The target is a zinc/iron-chelating domain-containing protein from Saprolegniaceae.

Target sequence: MASLLQAGRCRRLSSAPWFKDGLAFTCTKCGNCCSGRAGSVRFNDDEAATMAAKMNTTVSVFLEKYTRRQGRGNLSFYQLKEVRKNKDDGFDCIFLDRKKIRGKATCSLYEARPTQCRTWPFWPETLESKATWNKTKETCPGINKGPNKSVDEVQAQMDATRAWRRSLELRAPRKRPARATARLADDEQ

Starting minibinder sequence: MDDDDPEEVLVRVFDILREALRYAEREGLRIVRRRRDDDDPIIFRGERRRRDDDGEEYEVDIKAYLYRMRHPHGAFYELSINYYRRD

Computed backbone of the complex, before any changes:
Amino acid sequence: MASLLQAGRCRRLSSAPWFKDGLAFTCTKCGNCCSGRAGSVRFNDDEAATMAAKMNTTVSVFLEKYTRRQGRGNLSFYQLKEVRKNKDDGFDCIFLDRKKIRGKATCSLYEARPTQCRTWPFWPETLESKATWNKTKETCPGINKGPNKSVDEVQAQMDATRAWRRSLELRAPRKRPARATARLADDEQ
Amino acid sequence: MDDDDPEEVLVRVFDILREALRYAEREGLRIVRRRRDDDDPIIFRGERRRRDDDGEEYEVDIKAYLYRMRHPHGAFYELSINYYRRD
């Protein structure tokens, strides 16, 4: 009866989400999610390893060539590099490929995308209501097209996005001795 | 200066701007940059009292940044709270 517990997620749903019948979506390779204003595609260590493996390189080389470090010390984080399209059109993710397929813009790391990119468009903010979902069509032409994703698939993507966003949270003391502690010791000799 | 050497950093993440603003208010943070472009962070300040390892009280200045973590299609919010010992 262990399989009933795995399948019993329906018994915990006391109120169905507005997307209870699922949502249609397909990527039309428009490139809009990977271009625009300067952005921040963040990733964790596991995602860096996955992308590096897809590129047939080490994590160290991947970080050097395809990412930029932001922040300071233990606050630093990595984000994917961007390429300026031109001064008025903003930026492309370094992995956006506009040449491989005529008239299309595709991610060269599609199968290895970090969670931020992989779960689009099934984010908490796009799924807030039917209205917010339909408004997303203005930027993502694949909304409401292609195969229907079940409510469980949609929920799983939204939950993965939330878990990933929570994984960006941290509490970090400085690794160096506190200045106050060192200064206090000097003053008391 | 202050951004070189915080004694603690706390990063919180929110799906909605209003949730982030409510959290900051509950933490006693006040907005010091009110006007912002879409891409500029909201900047907060605050103050706390803390004790060092010897039990001596000292003051802590807080500078926090609320970033809109943008993707061309949507956003979420990252609040970076930096605690600086005041000498």
């Amino acid at each position: 009866m262990a399989s009933l517990l795995q399948a019993g997620r329906c018994r915990r749903l006391s109120s169905a989400p507005w997307f209870k019948d699922g949502l249609a979506f397909t990527c039309t390779k428009c490139g809009n999610c990977c271009s625009g204003r300067a952005g921040s595609v963040r990733f964790n260590d596991d995602e860096a390893a996955t992308m590096a493996a897809k590129m047939n390189t080490t994590v160290s080389v991947f970080l050097e060539k395809y990412t930029r470090r932001q922040g300071r010390g233990n606050l630093s984080f990595y984000q994917l590099k961007e390429v300026r399209k031109n001064k008025d059109d903003g930026f492309d993710c370094i992995f956006l490929d506009r040449k491989k397929i005529r008239g299309k813009a595709t991610c060269s790391l599609y199968e290895a995308r970090p969670t931020q990119c992989r779960t689009w468009p099934f984010w908490p903010e796009t799924l807030e209501s039917k209205a917010t979902w339909n408004k997303t069509k203005e930027t993502c032409p694949g909304i409401n097209k292609g195969p229907n994703k079940s409510v469980d698939e949609v929920q799983a993507q939204m939950d993965a996005t939330r878990a990933w966003r929570r994984s960006l949270e941290l509490r970090a003391p400085r690794k160096r001795p506190a200045r106050a502690t060192a200064r206090l010791a000097d003053d008391e000799q | 200066m202050d951004d070189d050497d915080p004694e603690e950093v706390l990063v919180r993440v929110f799906d909605i701007l209003r949730e982030a603003l409510r959290y900051a208010e509950r933490e006693g943070l006040r907005i010091v940059r009110r006007r912002r472009d879409d891409d500029d962070p909201i900047i907060f300040r605050g103050e706390r009292r803390r004790r060092d390892d010897d039990g001596e009280e000292y003051e802590v200045d807080i500078k926090a940044y609320l970033y809109r973590m943008r993707h061309p299609h949507g956003a979420f919010y990252e609040l970076s709270i930096n605690y600086y010992r005041r000498d």

All structures and binding effects described here are computed predictions, not experimental measurements.

## Candidate 1: V9Q and F76N

According to the structural model, V9Q with F76N greatly decreases binding, so the starting design remains the current lead. There, binder V9 rests against target L75 and pairs its backbone with target A172, while binder F76, on another strand, lies against target W164, R165 and L168. The variant cannot be placed reliably on the target. Replacing hydrophobic side chains with polar amides may be the cause, but the two changes cannot be separated.

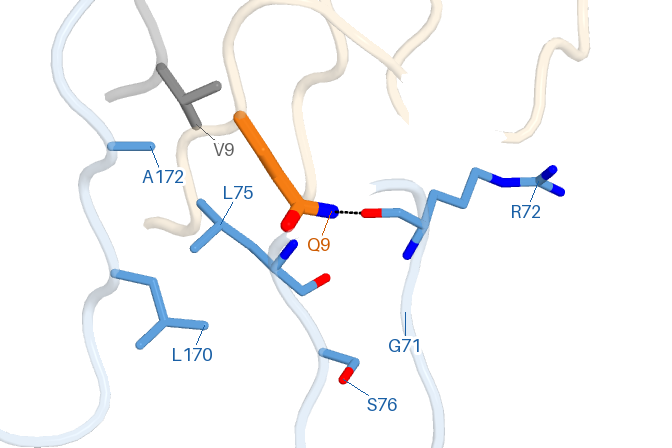
V9Q near target L75, L170 and A172, with the old side chain in gray, the new one in orange and target residues in blue. In every panel, a dashed line is a polar contact in that particular model; the text counts only contacts that most of the models share.

## Candidate 2: I16Y

Against the current lead, the I16Y variant wins on predicted affinity and is carried forward. Binder I16, in a loop, only grazes target E128, whereas tyrosine lies against both E125 and E128. Its longer, flat side chain probably reaches a surface that isoleucine leaves uncovered.

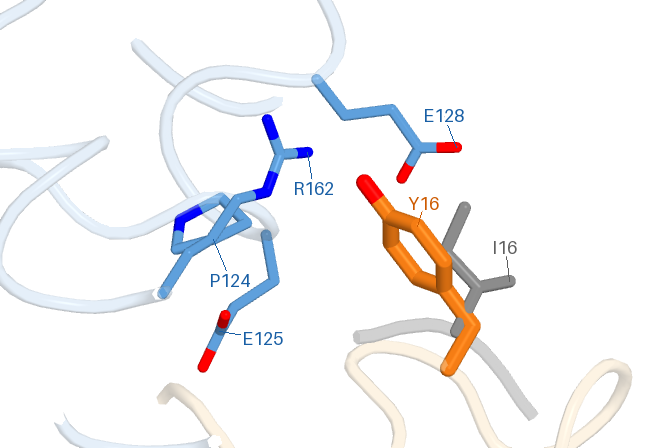
I16Y with target P124, E125, E128 and R162.

## Candidate 3: V9L, L10F and G74N

The variant with V9L, L10F and G74N is predicted to engage the target less strongly than the current lead, and is dropped. Binder L9 keeps the backbone bond to target A172 but shifts from target N74 and L75 to L170. Binder F10 leans on target R171, as leucine did. Binder N74 presses against target W120, W123 and E125, and its neighbor A75 loses a backbone hydrogen bond to target E125. Crowding at the former glycine is a plausible cause, though it is not tested alone.

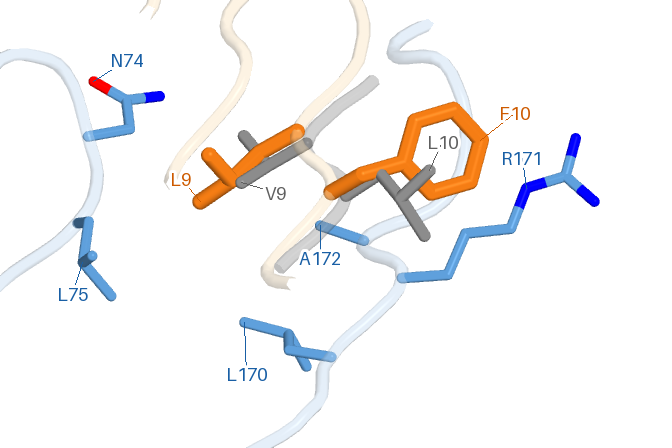
V9L and L10F with target L75, L170, R171 and A172.

## Candidate 4: H73N

In the model, H73N leaves binding essentially unaffected, and the lead keeps histidine. This binder loop residue trades contact with target T139 for contact with C33 and W120, apparently an even exchange.

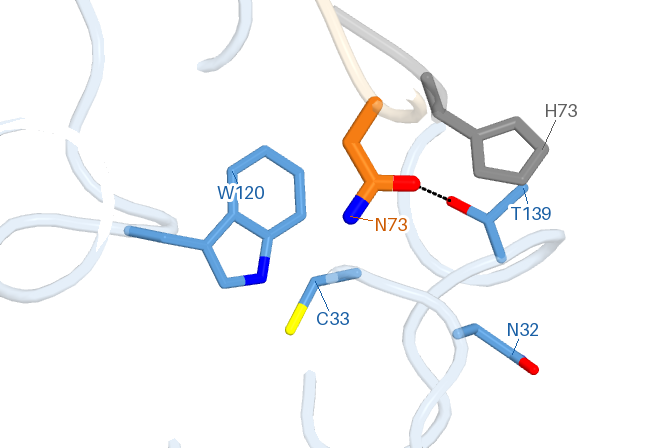
H73N with target N32, C33, W120 and T139.

## Candidate 5: A75D

The A75D variant loses heavily to the current lead on predicted affinity and is set aside. Binder A75, on a strand, makes a backbone hydrogen bond to target E125, which aspartate scarcely contacts. Repulsion between the two carboxylates is a likely reason. A new hydrogen bond from binder H73 to the backbone of target C33 does not compensate.

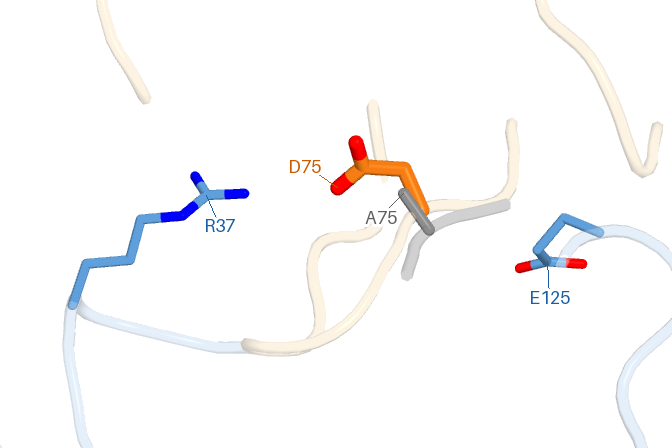
A75D with target R37 and E125.

## Candidate 6: Y16Q, Y67Q and G74D

With Y16Q, Y67Q and G74D, the binder is expected to engage the target far less strongly than the current lead, so none is kept. Binder Q16 gives up the tyrosine's packing against target E125 and E128, and binder R18 loses its salt bridge to E128. Binder D74 meets target W123, bringing a negative charge near that acidic patch. Binder position 67 has no lasting contact either way. Both the missing ring and the added charge could contribute.

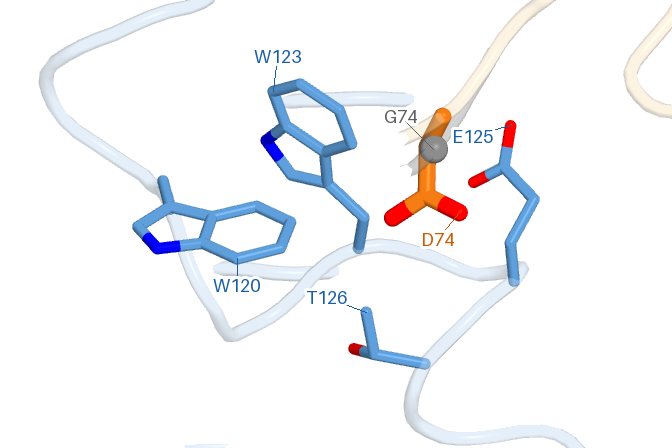
G74D with target W120, W123, E125 and T126.

## Candidate 7: D5H, R12G and D39E

According to the model, D5H, R12G and D39E together sharply decrease binding, and the lead stands. Glycine at binder position 12 removes a salt bridge to target E169 and may loosen the strand, since binder V11 also loses touch with E169. In the binder's loops, position 5 stays marginal, E39 only brushes target A38 where aspartate sat against it, and P6 gains contact with target N74. R12G is the most plausible cause, but it is not isolated.

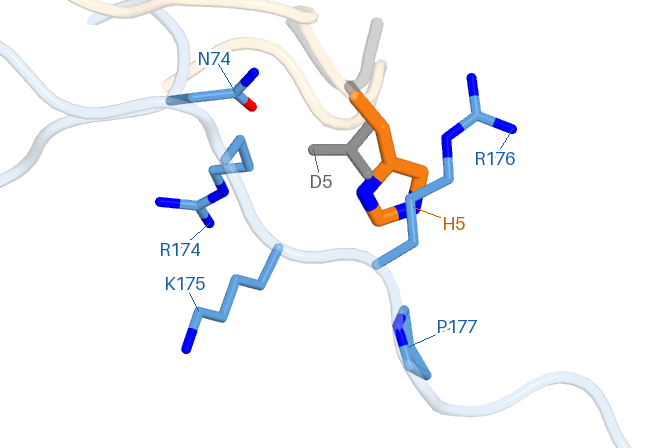
D5H with target N74, K175 and R176.

## Candidate 8: F76Q

Against the current lead, the F76Q variant loses by a wide margin on computed affinity and is discarded. Binder F76 fits against target W164, R165 and L168, but with glutamine the model finds no dependable bound arrangement. This suggests that the current lead relies heavily on the ring's nonpolar contact with that target helix.

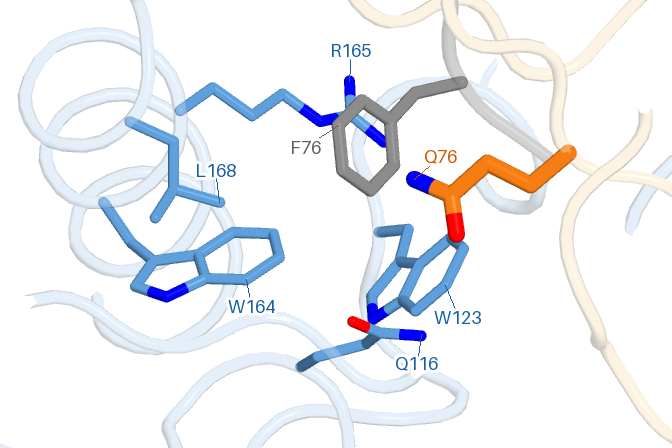
F76Q with target W123, W164, R165 and L168.

## Candidate 9: Y16T

The Y16T variant is predicted to engage the target much less strongly than the current lead, so tyrosine stays. Threonine makes no lasting contact where binder Y16 covered target E125 and E128, probably because it is too short. Binder A75 also loses its backbone bond to target E125, suggesting that these contacts support each other.

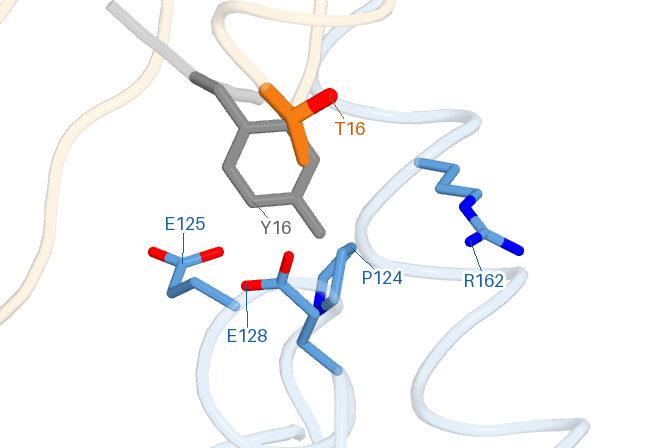
Y16T with target P124, E125, E128 and R162.

## Candidate 10: E8M and F76Q

In the structural model, E8M with F76Q greatly decreases binding, and neither is kept. Methionine cannot form the salt bridge that binder strand residue E8 makes with target R171, and glutamine removes the ring lying against target W164, R165 and L168. No trustworthy complex emerges. Because F76Q alone is already very costly, this says little about E8M.

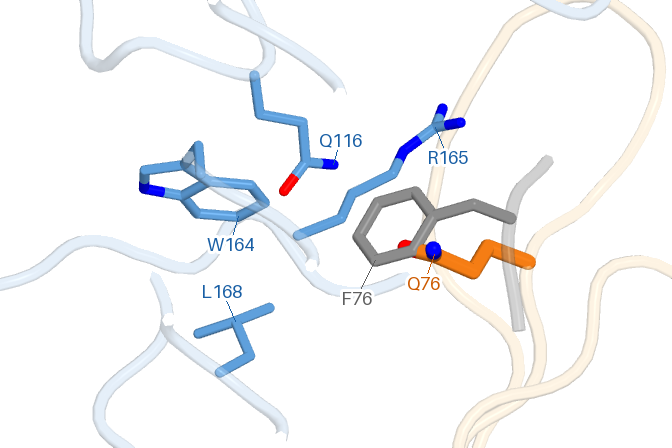
F76Q with target Q116, W164, R165 and L168.

## Candidate 11: V9L and F76Q

The variant with V9L and F76Q roughly ties the current lead on predicted affinity and does not replace it. Binder Q76 touches and hydrogen-bonds to target R165 but gives up W164 and L168. Binder L9 moves from target N74 and L75 onto L170, keeping its backbone bond to A172. Binder E8 and Y84 gain contacts with target R171 and N74, respectively.

Only V9L separates this from candidate 8, so leucine offsets the loss of the ring here, perhaps by anchoring its strand more firmly.

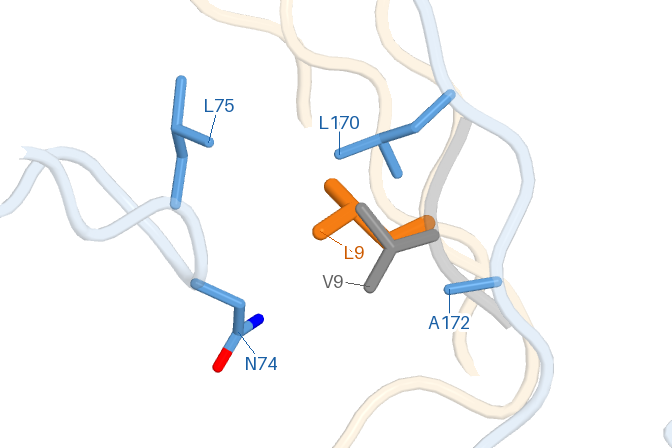
V9L with target N74, L75, L170 and A172.

## Candidate 12: V13R and Y65A

With V13R and Y65A, the binder is expected to engage the target far less strongly than the current lead, which stays. Binder V13 nestles against target R165, L168 and E169 and makes a backbone hydrogen bond to E169, while binder Y65 has no consistent target contact. The variant's placement is too uncertain to interpret. A long, positive side chain may fit poorly beside target R165, or removing tyrosine from a strand may destabilize the binder's fold.

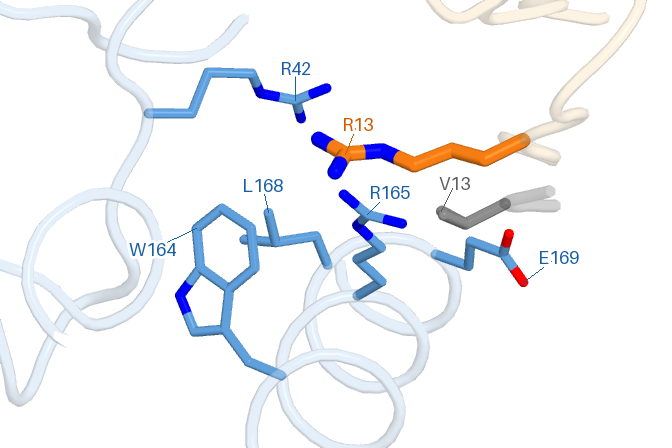
V13R with target W164, R165, L168 and E169.

## Candidate 13: R36E and P72H

According to the model, R36E with P72H increases binding, and both enter the current lead. Binder P72, in a loop, sits against target C33 and S35. Histidine keeps these contacts, adds target C34, and hydrogen-bonds to target E82 and the backbone of R37, which a proline side chain cannot do. Binder P6 also picks up target N74. Binder position 36 stays clear of the target, so P72H is the likelier contributor, although the charge reversal could act at a distance.

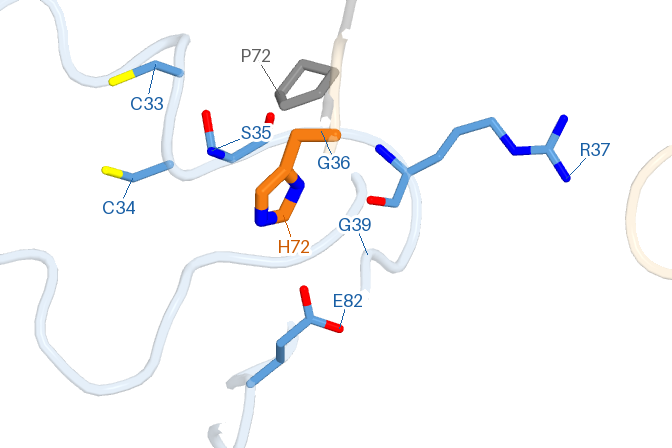
P72H with target C33, C34, S35, R37 and E82.

## Candidate 14: L10D, V13I and Y67A

Against the current lead, the variant with L10D, V13I and Y67A loses on predicted affinity and is dropped. Binder I13 preserves the valine's contacts, but D10 largely lets go of target R171, and A67 loses the tyrosine's contact with target R72. Target R171 also loses its salt bridge with binder E8 and ends up near the like charge of binder R12. Binder P6 and N82 both part from target N74. The cost appears to lie in these scattered losses, though no change is isolated.

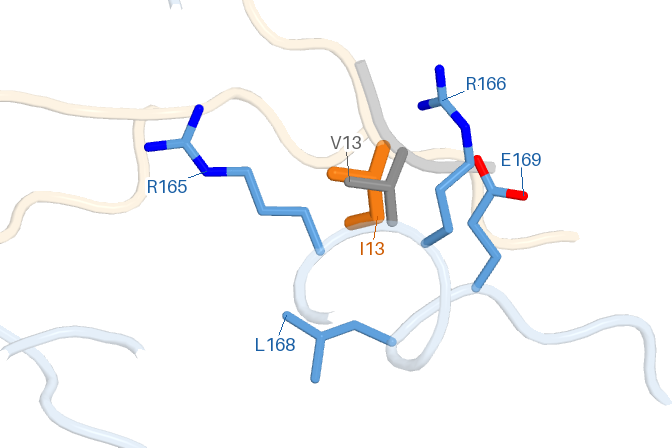
V13I with target R165, R166, L168 and E169.

## Candidate 15: Y16I, M69N and H72P

The variant with Y16I, M69N and H72P is predicted to engage the target about as strongly as the current lead, which is retained. Binder I16 only skims target E128, and binder P72 keeps just target C33. On a binder strand, N69 replaces methionine's packing against target R42, R72 and F77 with hydrogen bonds to the two arginines. Binder H73 gains target N32, while binder R12 loses its salt bridge to target E169. The new bonds may offset the two reversions, but the contacts do not fully explain the tie.

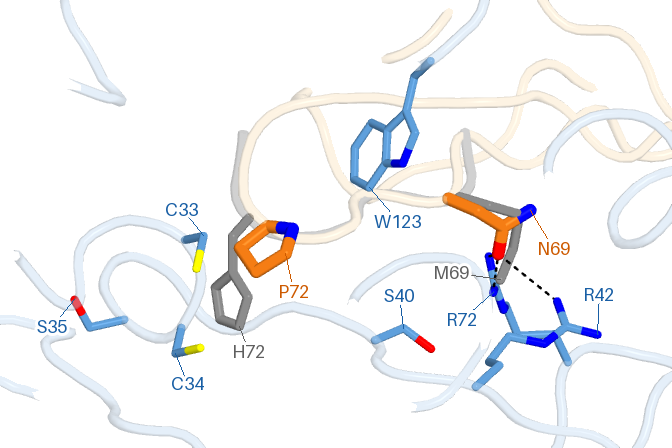
H72P and M69N with target C33, S35, R42 and R72.

## Candidate 16: D4Y and Y67R

In the model, D4Y with Y67R leaves binding about the same, and neither is adopted. Binder loop position 4 goes from no lasting contact to a glancing one with target T181. Binder R67 loses the tyrosine's contact with target R72, and binder P6 leaves target N74. These contacts seem to be peripheral.

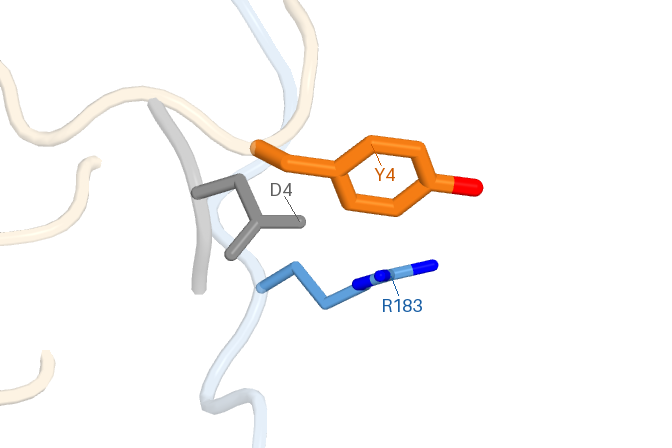
D4Y with target R183, the old binder overlaid on the new pose.

## Candidate 17: V9L, H72K and F76W

The variant with V9L, H72K and F76W wins on predicted affinity and replaces the current lead. Binder L9 adds packing against target L75 and L170 to its backbone bond with A172. Binder K72 gives up target C33 and R37 but keeps C34 and S35, forms a salt bridge with E82 and hydrogen-bonds to the backbone of F91. Binder W76 retains the phenylalanine's partners and also reaches target Q116.

Elsewhere, binder H71 gains a bond to the backbone of target S40, while binder P6, E7 and Y67 lose contacts with target N74, K175 and R72, respectively. Broader nonpolar packing and the new charge pair plausibly outweigh these losses, but no single change can be credited.

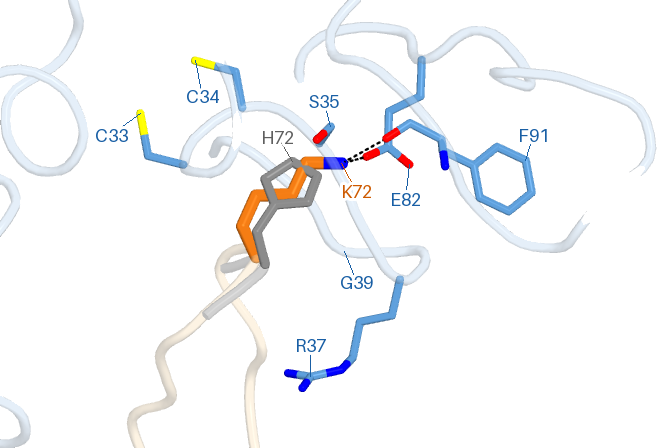
H72K with target C34, S35, E82 and F91.

## The final design

Candidate 17 is the best design overall, with predicted binding far stronger than that of the start. It carries V9L, I16Y, R36E, P72K and F76W.

Final sequence: MDDDDPEELLVRVFDYLREALRYAEREGLRIVRRREDDDDPIIFRGERRRRDDDGEEYEVDIKAYLYRMRHKHGAWYELSINYYRRD

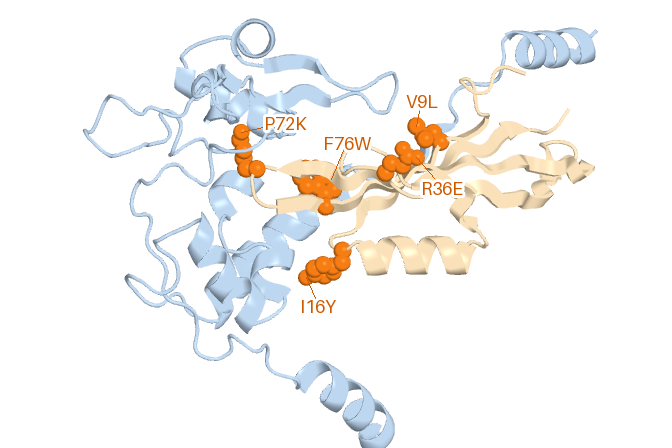
The whole final complex, with the target in pale blue, the binder in pale orange and side chains that differ from the start as orange spheres.

## What the target wants from a binder

The predictions favor a binder strand, E7 to V13, that makes backbone hydrogen bonds along target E169 to R174. Hydrophobic side chains suit binder positions 9, 10 and 13, with acidic E8 facing target R171 and, just beyond the strand, D15 facing target R162, R165 and R166. They also favor an aromatic ring at binder position 76, against target W164, R165 and L168. Glutamine there is tolerated only alongside V9L.

At target E125 and E128, the preferred arrangement is tyrosine at binder position 16, a positive R18, and small, uncharged residues at 74 and 75. At binder position 72, the improved designs carry histidine or lysine, both able to bond with target E82, while binder H71 and H73 lie against target W123 and W120. Asparagine is also tolerated at 73.

The predictions argue most directly against aspartate at binder position 75, threonine at 16 and uncompensated loss of the ring at 76. With less certainty, because these changes come only in combinations, they also disfavor aspartate at 10, glycine at 12, arginine at 13, and asparagine or aspartate at 74.